# Side-chain choices for an antibody Fv against a bacterial N-acetyltransferase

A histidine on one of the target's strands is the landmark of this site, with hydrophobic and charged side chains nearby. The target is a bacterial N-acetyltransferase, and the binder is an antibody Fv.

Target sequence: MIRNEAAGRFELRLDDGHVAFADYRLRDGKVLFPHTVVPPHHEGQGIGSAIAKASLDWARDEGLQVVPACSFYATYMKRHPEFHDLLDADHRERLGL

Starting design: VH: QVQLQESGPGLVKPSETLSLTCTVSGFSVNDFNLHWVRQAPGKGLEWLGVILVVGLEFYNTPFTSRLTISVDTSKNQFSLKLSSVTAADTAVYYCARQKNYALDHWGQGTLVTVSS VL: EIVLTQSPDFQSVTPKEKVTITCRASQSVRAFLHWYQQKPDQSPKLLIKHASTLESGIPSRFSGSGSGTDFTLTINSLEAEDAATYYCQQSNDFISTFGQGTKLEIK

Folding the sequences together gives this model.
Amino acid sequence: MIRNEAAGRFELRLDDGHVAFADYRLRDGKVLFPHTVVPPHHEGQGIGSAIAKASLDWARDEGLQVVPACSFYATYMKRHPEFHDLLDADHRERLGL
Amino acid sequence: QVQLQESGPGLVKPSETLSLTCTVSGFSVNDFNLHWVRQAPGKGLEWLGVILVVGLEFYNTPFTSRLTISVDTSKNQFSLKLSSVTAADTAVYYCARQKNYALDHWGQGTLVTVSS
Amino acid sequence: EIVLTQSPDFQSVTPKEKVTITCRASQSVRAFLHWYQQKPDQSPKLLIKHASTLESGIPSRFSGSGSGTDFTLTINSLEAEDAATYYCQQSNDFISTFGQGTKLEIK
């Protein structure tokens, strides 16, 4: 798992040489995750979840709040209570948390 | 299955507020980013705006002062309000769901005519 | 604002021919460029997502390519049912835009 700071994304190089990634954007003590891309033939193998976990652990270590700006991150965070404290109150309420 | 359906008045007077509702089934409005797109008669598609899962809103620049998108979780609906309409706002209005960065499901569209 | 310019605006084509439609962005959209088909009096239908990924249920005669600013939609052997207007859309950030459309008609 690599944080490509220049590209603004977390990357995972897969066994066949394809790359899965999650975009991020830093803004005023927050990190937004607007896009998650997993190559189609690698879908359903937990790759997106591995990227989400690593990036959210990083956000916690950096003291950042998280904005799940795509459905994948929103769904992942709903299912993983250990990351709920990274959401601001309005976003937690909107997600039903 | 996934469905989106627009509803609202087909006729709106100039200077009034256009108000539309999109009712969805097969998914929750809380799980996807949700878009409005319109198409004037004989013209191309014009993106209006999006409401994100967390409630953040982004609008096409010309509409920033007139357009509001909102969600009603209890009814599994999201809505569009466009204030101060003119004849230029006559269009078919579509609601759409974003999945994997693209708009994978669209409503059937509803024509709104702005006329005195 | 990211402007998407499609070429051609209109094309009359013979069935079984290869058709190419282009979309040029005013600045890089990376690979966040998508293609839609719209038949008369119907809603748009997603064909290609993320430049080149075929949406489920779309015939394999459709393909997409490109990255950055230059993108192409290809129909390898045109069918009569492919007569429609085609739109590109970018979603590189939260504010999206559509190209002006390309209308394909059957000769």

All structures and effects on binding here are a prediction model's educated guesses, not measurements. Numbering runs sequentially along each chain rather than by an antibody scheme. Binder residues are marked VH or VL, and unmarked residues belong to the target. Each round builds on, and is compared with, the best design so far.

## The first two VH loops and their VL counterparts

Round 1 puts tryptophan in place of VH Asp31 and glutamine in place of VH Asn33, which is predicted to impair binding. In CDR-H1, the aspartate forms a salt bridge with Lys78, and the asparagine hydrogen-bonds to the Ala69 backbone. The variant cannot be placed reliably. Either the lost charge or the longer amide could be responsible, and neither is kept.

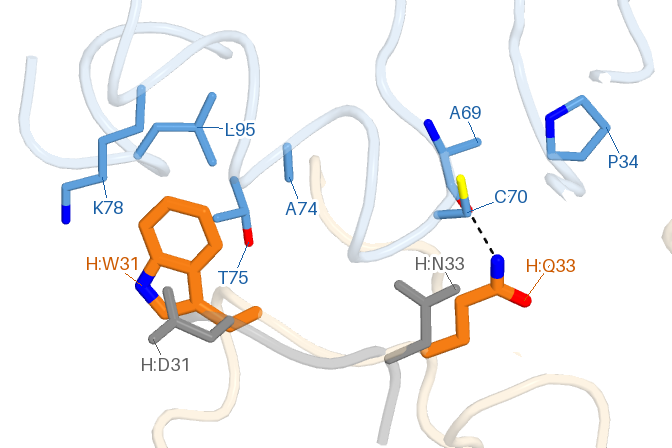
Tryptophan in place of VH Asp31 and glutamine in place of VH Asn33 near Ala69 and Lys78, with old side chains gray, new ones orange and target residues blue. The close-ups each come from a single predicted structure, whose polar contacts are dashed; only those that persist from model to model count as bonds in the text.

Round 2 combines glycine in place of VH Asp31, phenylalanine in place of VH Leu56 and valine in place of VL Thr53. The set is computed to be strongly unfavorable and is dropped. The original leucine only grazes Val67 and His91, as the threonine does Pro40. Losing the Lys78 salt bridge is a plausible cause, but the variant's position is too uncertain to tell.

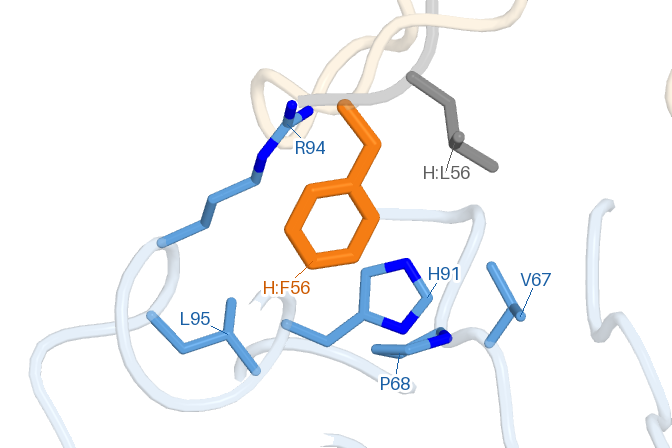
Phenylalanine in place of VH Leu56, near Val67 and His91.

In round 3, threonine in place of VH Val54 is predicted to be very harmful. This CDR-H2 valine nestles against Pro68, His91 and Leu95, whereas the variant has no dependable binding mode. Threonine is almost the same shape but trades a methyl for a hydroxyl, which suggests that this patch resists burying a polar group. Valine stays.

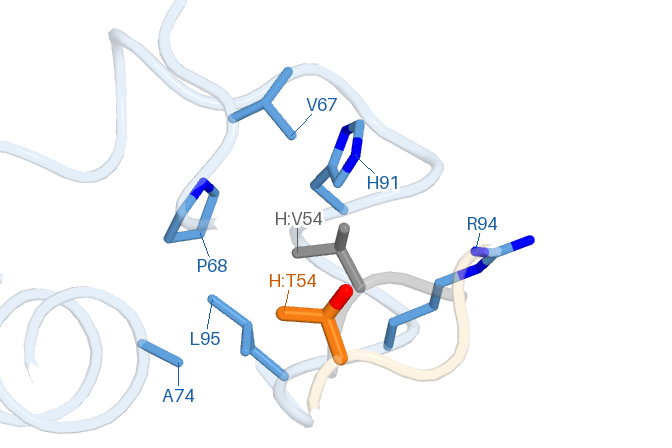
Threonine in place of VH Val54, beside Pro68, His91 and Leu95.

Round 4 brings tryptophan in place of VH Asn30, phenylalanine in place of VL His50 and leucine in place of VL Phe94, together predicted to be neutral. The tryptophan keeps the backbone hydrogen bond to Lys78 and adds packing against Leu95, while VH Tyr101 gains contacts with His35, Cys70 and the Thr36 backbone. However, VL position 50 loses Val37, and the smaller leucine holds Pro34 but not Leu32 or Ala69. Gains and losses may cancel, and the set is not carried forward.

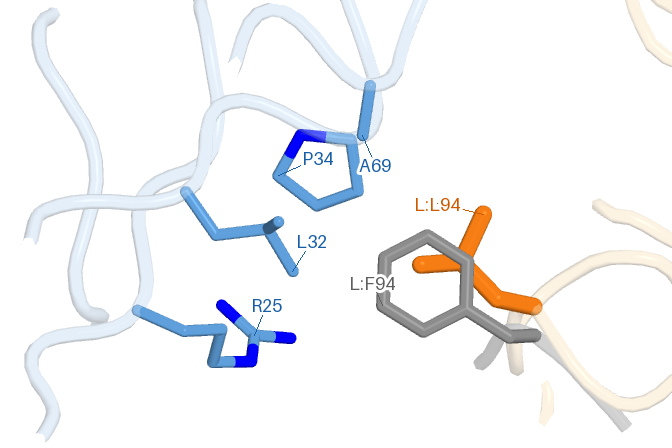
Leucine in place of VL Phe94, near Leu32, Pro34 and Ala69.

With asparagine in place of VH Gly55 and phenylalanine in place of VH Leu56, round 5 comes out behind in the prediction. The glycine lightly touches Arg94, and the leucine skims Val67 and His91. Larger side chains might crowd CDR-H2, though there is no trustworthy pose to confirm it. Both are discarded.

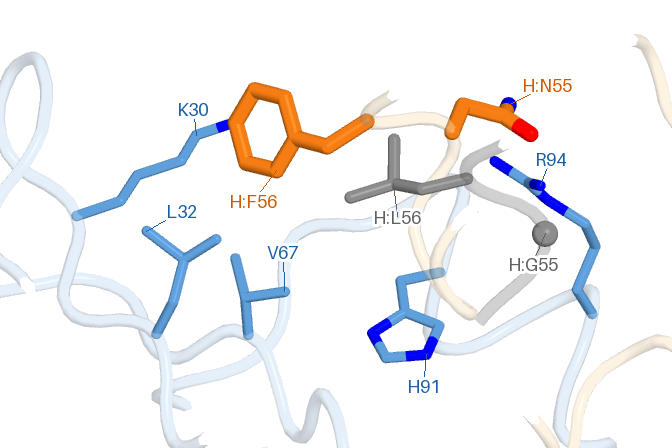
Asparagine in place of VH Gly55 and phenylalanine in place of VH Leu56, near Val67, His91 and Arg94.

Round 6, glutamine in place of VH Phe32 plus tyrosine in place of VL Phe32, is predicted to be deleterious. The VH ring hardly reaches Ser71, but the VL ring lies against Phe21, His35 and Val37. An added hydroxyl may fit poorly there, or CDR-H1 may miss its ring for support. The variant's contacts are unresolved, and both phenylalanines remain.

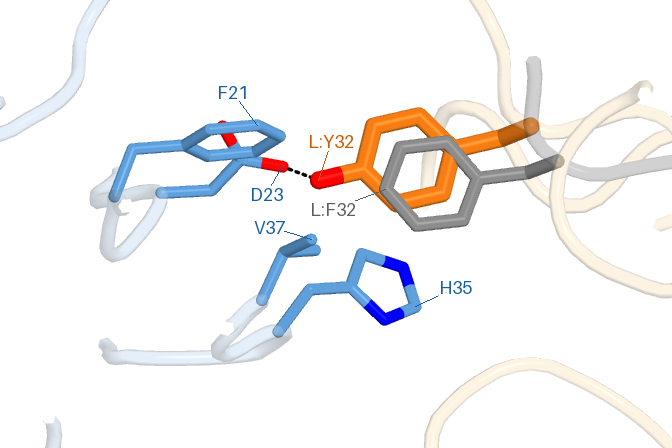
Tyrosine in place of VL Phe32, among Phe21, Asp23, His35 and Val37.

Asparagine in place of VH Leu56, in round 7, is predicted to be harmless. Faint contact with Val67 and His91 becomes a hydrogen bond to His91. Such a bond at the rim may only replace one to water, which would explain the lack of gain. The starting design remains the best design so far.

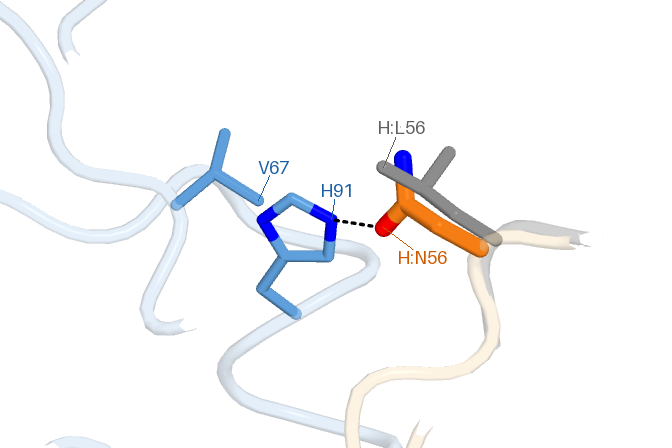
Asparagine in place of VH Leu56, next to Val67 and His91.

## The first two VL loops

Round 8 tries tyrosine in place of VL Arg30 and is predicted to impair binding severely. This CDR-L1 arginine pairs with Asp23, a salt bridge that neutral tyrosine cannot make. The variant has no convincing placement, so lost charge and ring bulk are both possible causes. Arginine is retained.

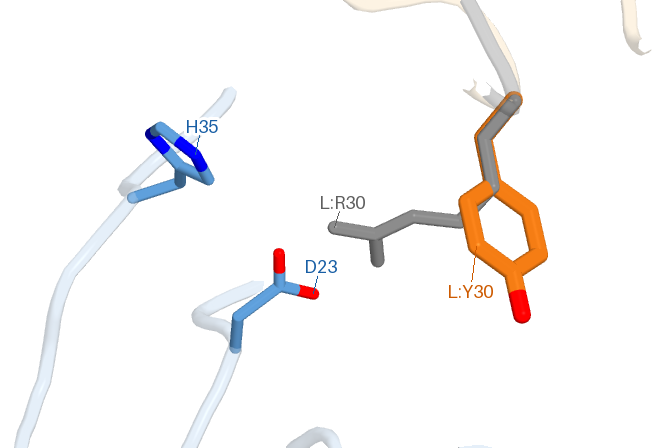
Tyrosine in place of VL Arg30 near Asp23 and His35, with the variant overlaid on the earlier design's pose.

In round 9, phenylalanine in place of VL Thr53 is predicted to improve binding greatly. Where threonine just brushes Pro40, the ring extends from CDR-L2 onto Val37, Pro39 and Pro40. Prolines offer good nonpolar surfaces for aromatic rings, and covering them probably accounts for the gain. This becomes the best design so far.

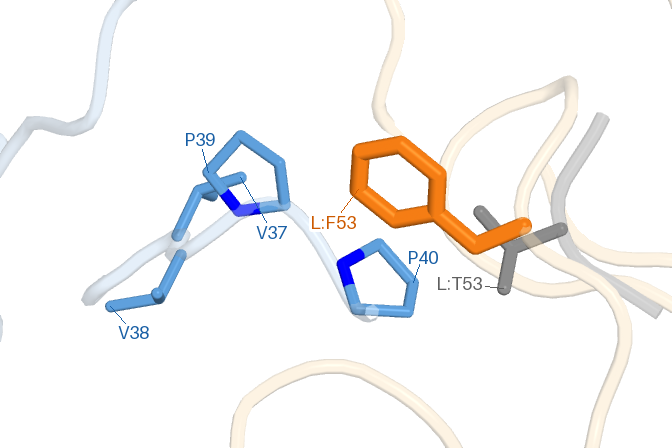
Phenylalanine in place of VL Thr53, beside Val37, Pro39 and Pro40.

## Around CDR-H3

Round 10 pairs methionine in place of VH Asn33 with isoleucine in place of VH Gln98, and it falls far behind in the prediction. Methionine cannot reproduce the asparagine's hydrogen bond to the Ala69 backbone, while the glutamine has only marginal contact with Ser71. The new contacts are uncertain, but together with round 1 this hints that the short amide matters. Neither substitution is kept.

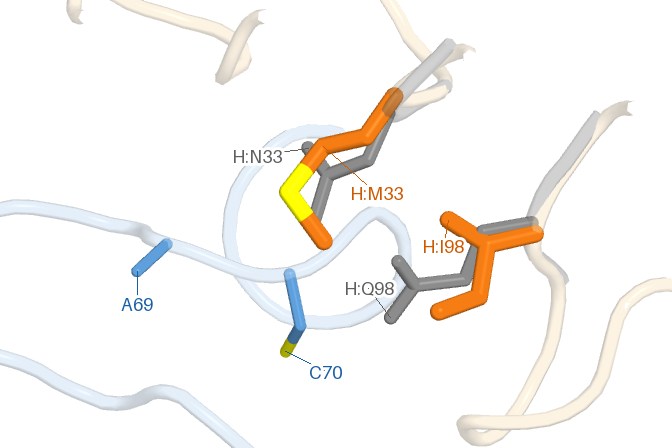
Methionine in place of VH Asn33 and isoleucine in place of VH Gln98 near Ala69 and Cys70, overlaid on the earlier design's pose.

Round 11 uses histidine in place of VH Asn100 and phenylalanine in place of VH Tyr101, a pair computed to be unfavorable. VH position 100 stays loosely beside Thr36 and Ser71, exchanging Phe72 for Glu43, and either ring at VH position 101 rests on Val37. These contacts do not explain the decline. The pair is dropped.

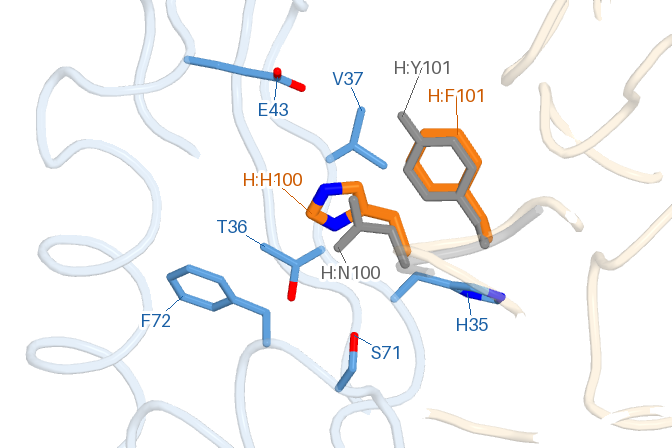
Histidine in place of VH Asn100 and phenylalanine in place of VH Tyr101, near Thr36, Val37, Glu43 and Ser71.

Round 12 sets asparagine in place of VH Tyr101 and glutamate in place of VL Asn92, which is predicted to be beneficial. The new asparagine trades Val37 packing for a hydrogen bond to the Thr36 backbone. The glutamate preserves a backbone hydrogen bond to Arg25 but sits near the like-charged Asp23.

Elsewhere, VH Val53 gains Ser71, while VL His50 loses Phe21, VL Phe53 loses Val37 and VL Asp93 loses its salt bridge to Arg25. Satisfying the strand's backbone may outweigh those costs, though neither substitution is tested alone. Both carry forward.

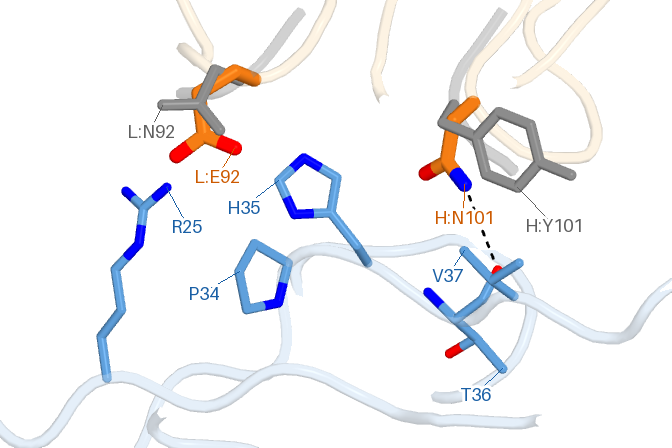
Asparagine in place of VH Tyr101 and glutamate in place of VL Asn92, near Arg25, His35, Thr36 and Val37.

## The charged edges of the site

Round 13 has glutamate in place of VL Ala31, threonine in place of VL Phe53 and aspartate in place of VL Glu92, and it comes out ahead in the prediction. Alanine makes no consistent contact, whereas glutamate reaches along Phe21 and forms a salt bridge with Arg9. The shorter aspartate keeps the backbone bond to Arg25 without the close approach to Asp23. Threonine holds Pro40 but gives up Pro39, and VL Phe94 picks up Leu32. Better charge matching plausibly offsets the missing ring, and all three substitutions enter the best design so far.

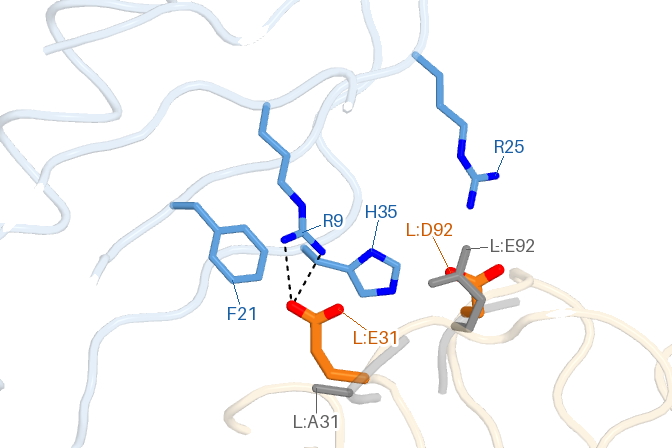
Glutamate in place of VL Ala31 and aspartate in place of VL Glu92, near Arg9, Phe21 and Arg25.

In round 14, leucine in place of VL Phe32 and asparagine in place of VL Asp92 are predicted to be highly deleterious. Leucine still meets His35 but misses Phe21 and Val37, while asparagine retains the backbone bond to Arg25. VL Arg30 gains contacts with Ala7 and Arg9, and VH Val53 loses Ser71. Reduced aromatic packing seems the likeliest cause, although the lost charge may contribute. Neither is adopted.

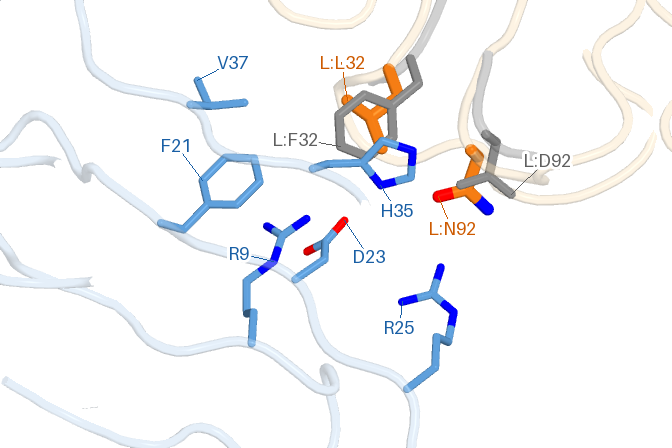
Leucine in place of VL Phe32 and asparagine in place of VL Asp92, near Phe21, Arg25, His35 and Val37.

Round 15, serine in place of VH Phe32 with aspartate in place of VL Arg30, is predicted to be harmful. Serine, like the ring before it, only grazes Ser71. The arginine bridges to Asp23 despite lying near Arg9 and Arg25. Its replacement bridges to Arg9 instead, and VL Asp92 gains a bridge to Arg25. That looks attractive, so the contacts give no clear explanation. The Asp23 pairing or the VH ring's structural role may matter more, and both original residues stay.

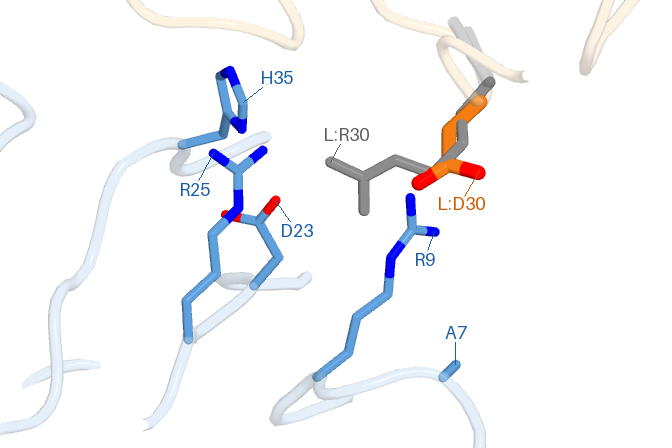
Aspartate in place of VL Arg30, among Arg9, Asp23 and Arg25.

Serine in place of VH Asp31, in round 16, is predicted to be neutral. The Lys78 salt bridge gives way to slight contact with Ser71 and Thr75, and VH Asn30 loses its backbone bond to Lys78. Those interactions may be worth little because water competes for them. The substitution is not carried forward.

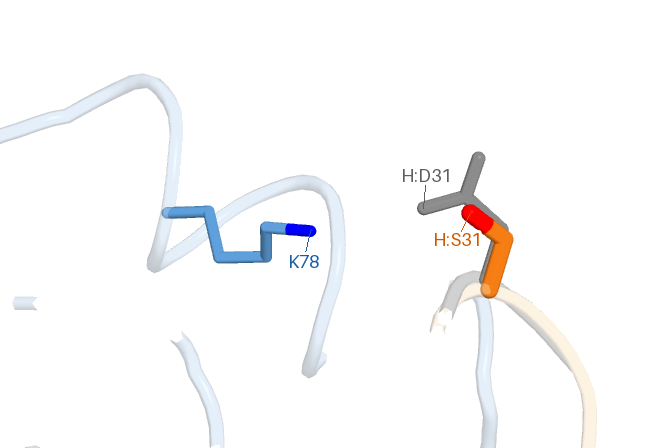
Serine in place of VH Asp31, near Lys78.

## The interface as a whole

The round 13 design ranks best overall and is predicted to bind far better than the start. It differs from the start by VH Asn101, VL Glu31 and VL Asp92.

Final design: VH: QVQLQESGPGLVKPSETLSLTCTVSGFSVNDFNLHWVRQAPGKGLEWLGVILVVGLEFYNTPFTSRLTISVDTSKNQFSLKLSSVTAADTAVYYCARQKNNALDHWGQGTLVTVSS VL: EIVLTQSPDFQSVTPKEKVTITCRASQSVREFLHWYQQKPDQSPKLLIKHASTLESGIPSRFSGSGSGTDFTLTINSLEAEDAATYYCQQSDDFISTFGQGTKLEIK

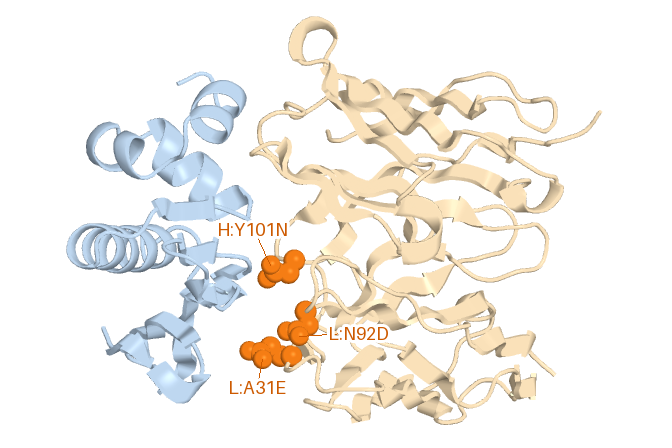
The whole final complex, with the target pale blue, the binder pale orange and side chains that differ from the start as orange spheres.

The predictions favor nonpolar packing on both sides of the site: valine at VH 54 against Pro68, His91 and Leu95, and phenylalanine at VL 32 across Phe21, His35 and Val37. Phenylalanine at VL 53 is also predicted to be helpful, although the top design uses threonine. Short amides at VH 33 and VH 101 suit the backbone of Ala69 and Thr36. The favored charges are arginine at VL 30 facing Asp23, glutamate at VL 31 facing Arg9, and aspartate at VL 92 beside Arg25. Of these preferences, only those at VH 54, VL 30 and VL 53 rest on single substitutions.

Serine at VH 31 and asparagine at VH 56 appear tolerated. The predictions argue most clearly against a hydroxyl at VH 54 and against tyrosine at VL 30. More tentatively, they argue against shrinking the ring at VL 32, replacing the asparagine at VH 33 or adding bulk at VH 55 and VH 56.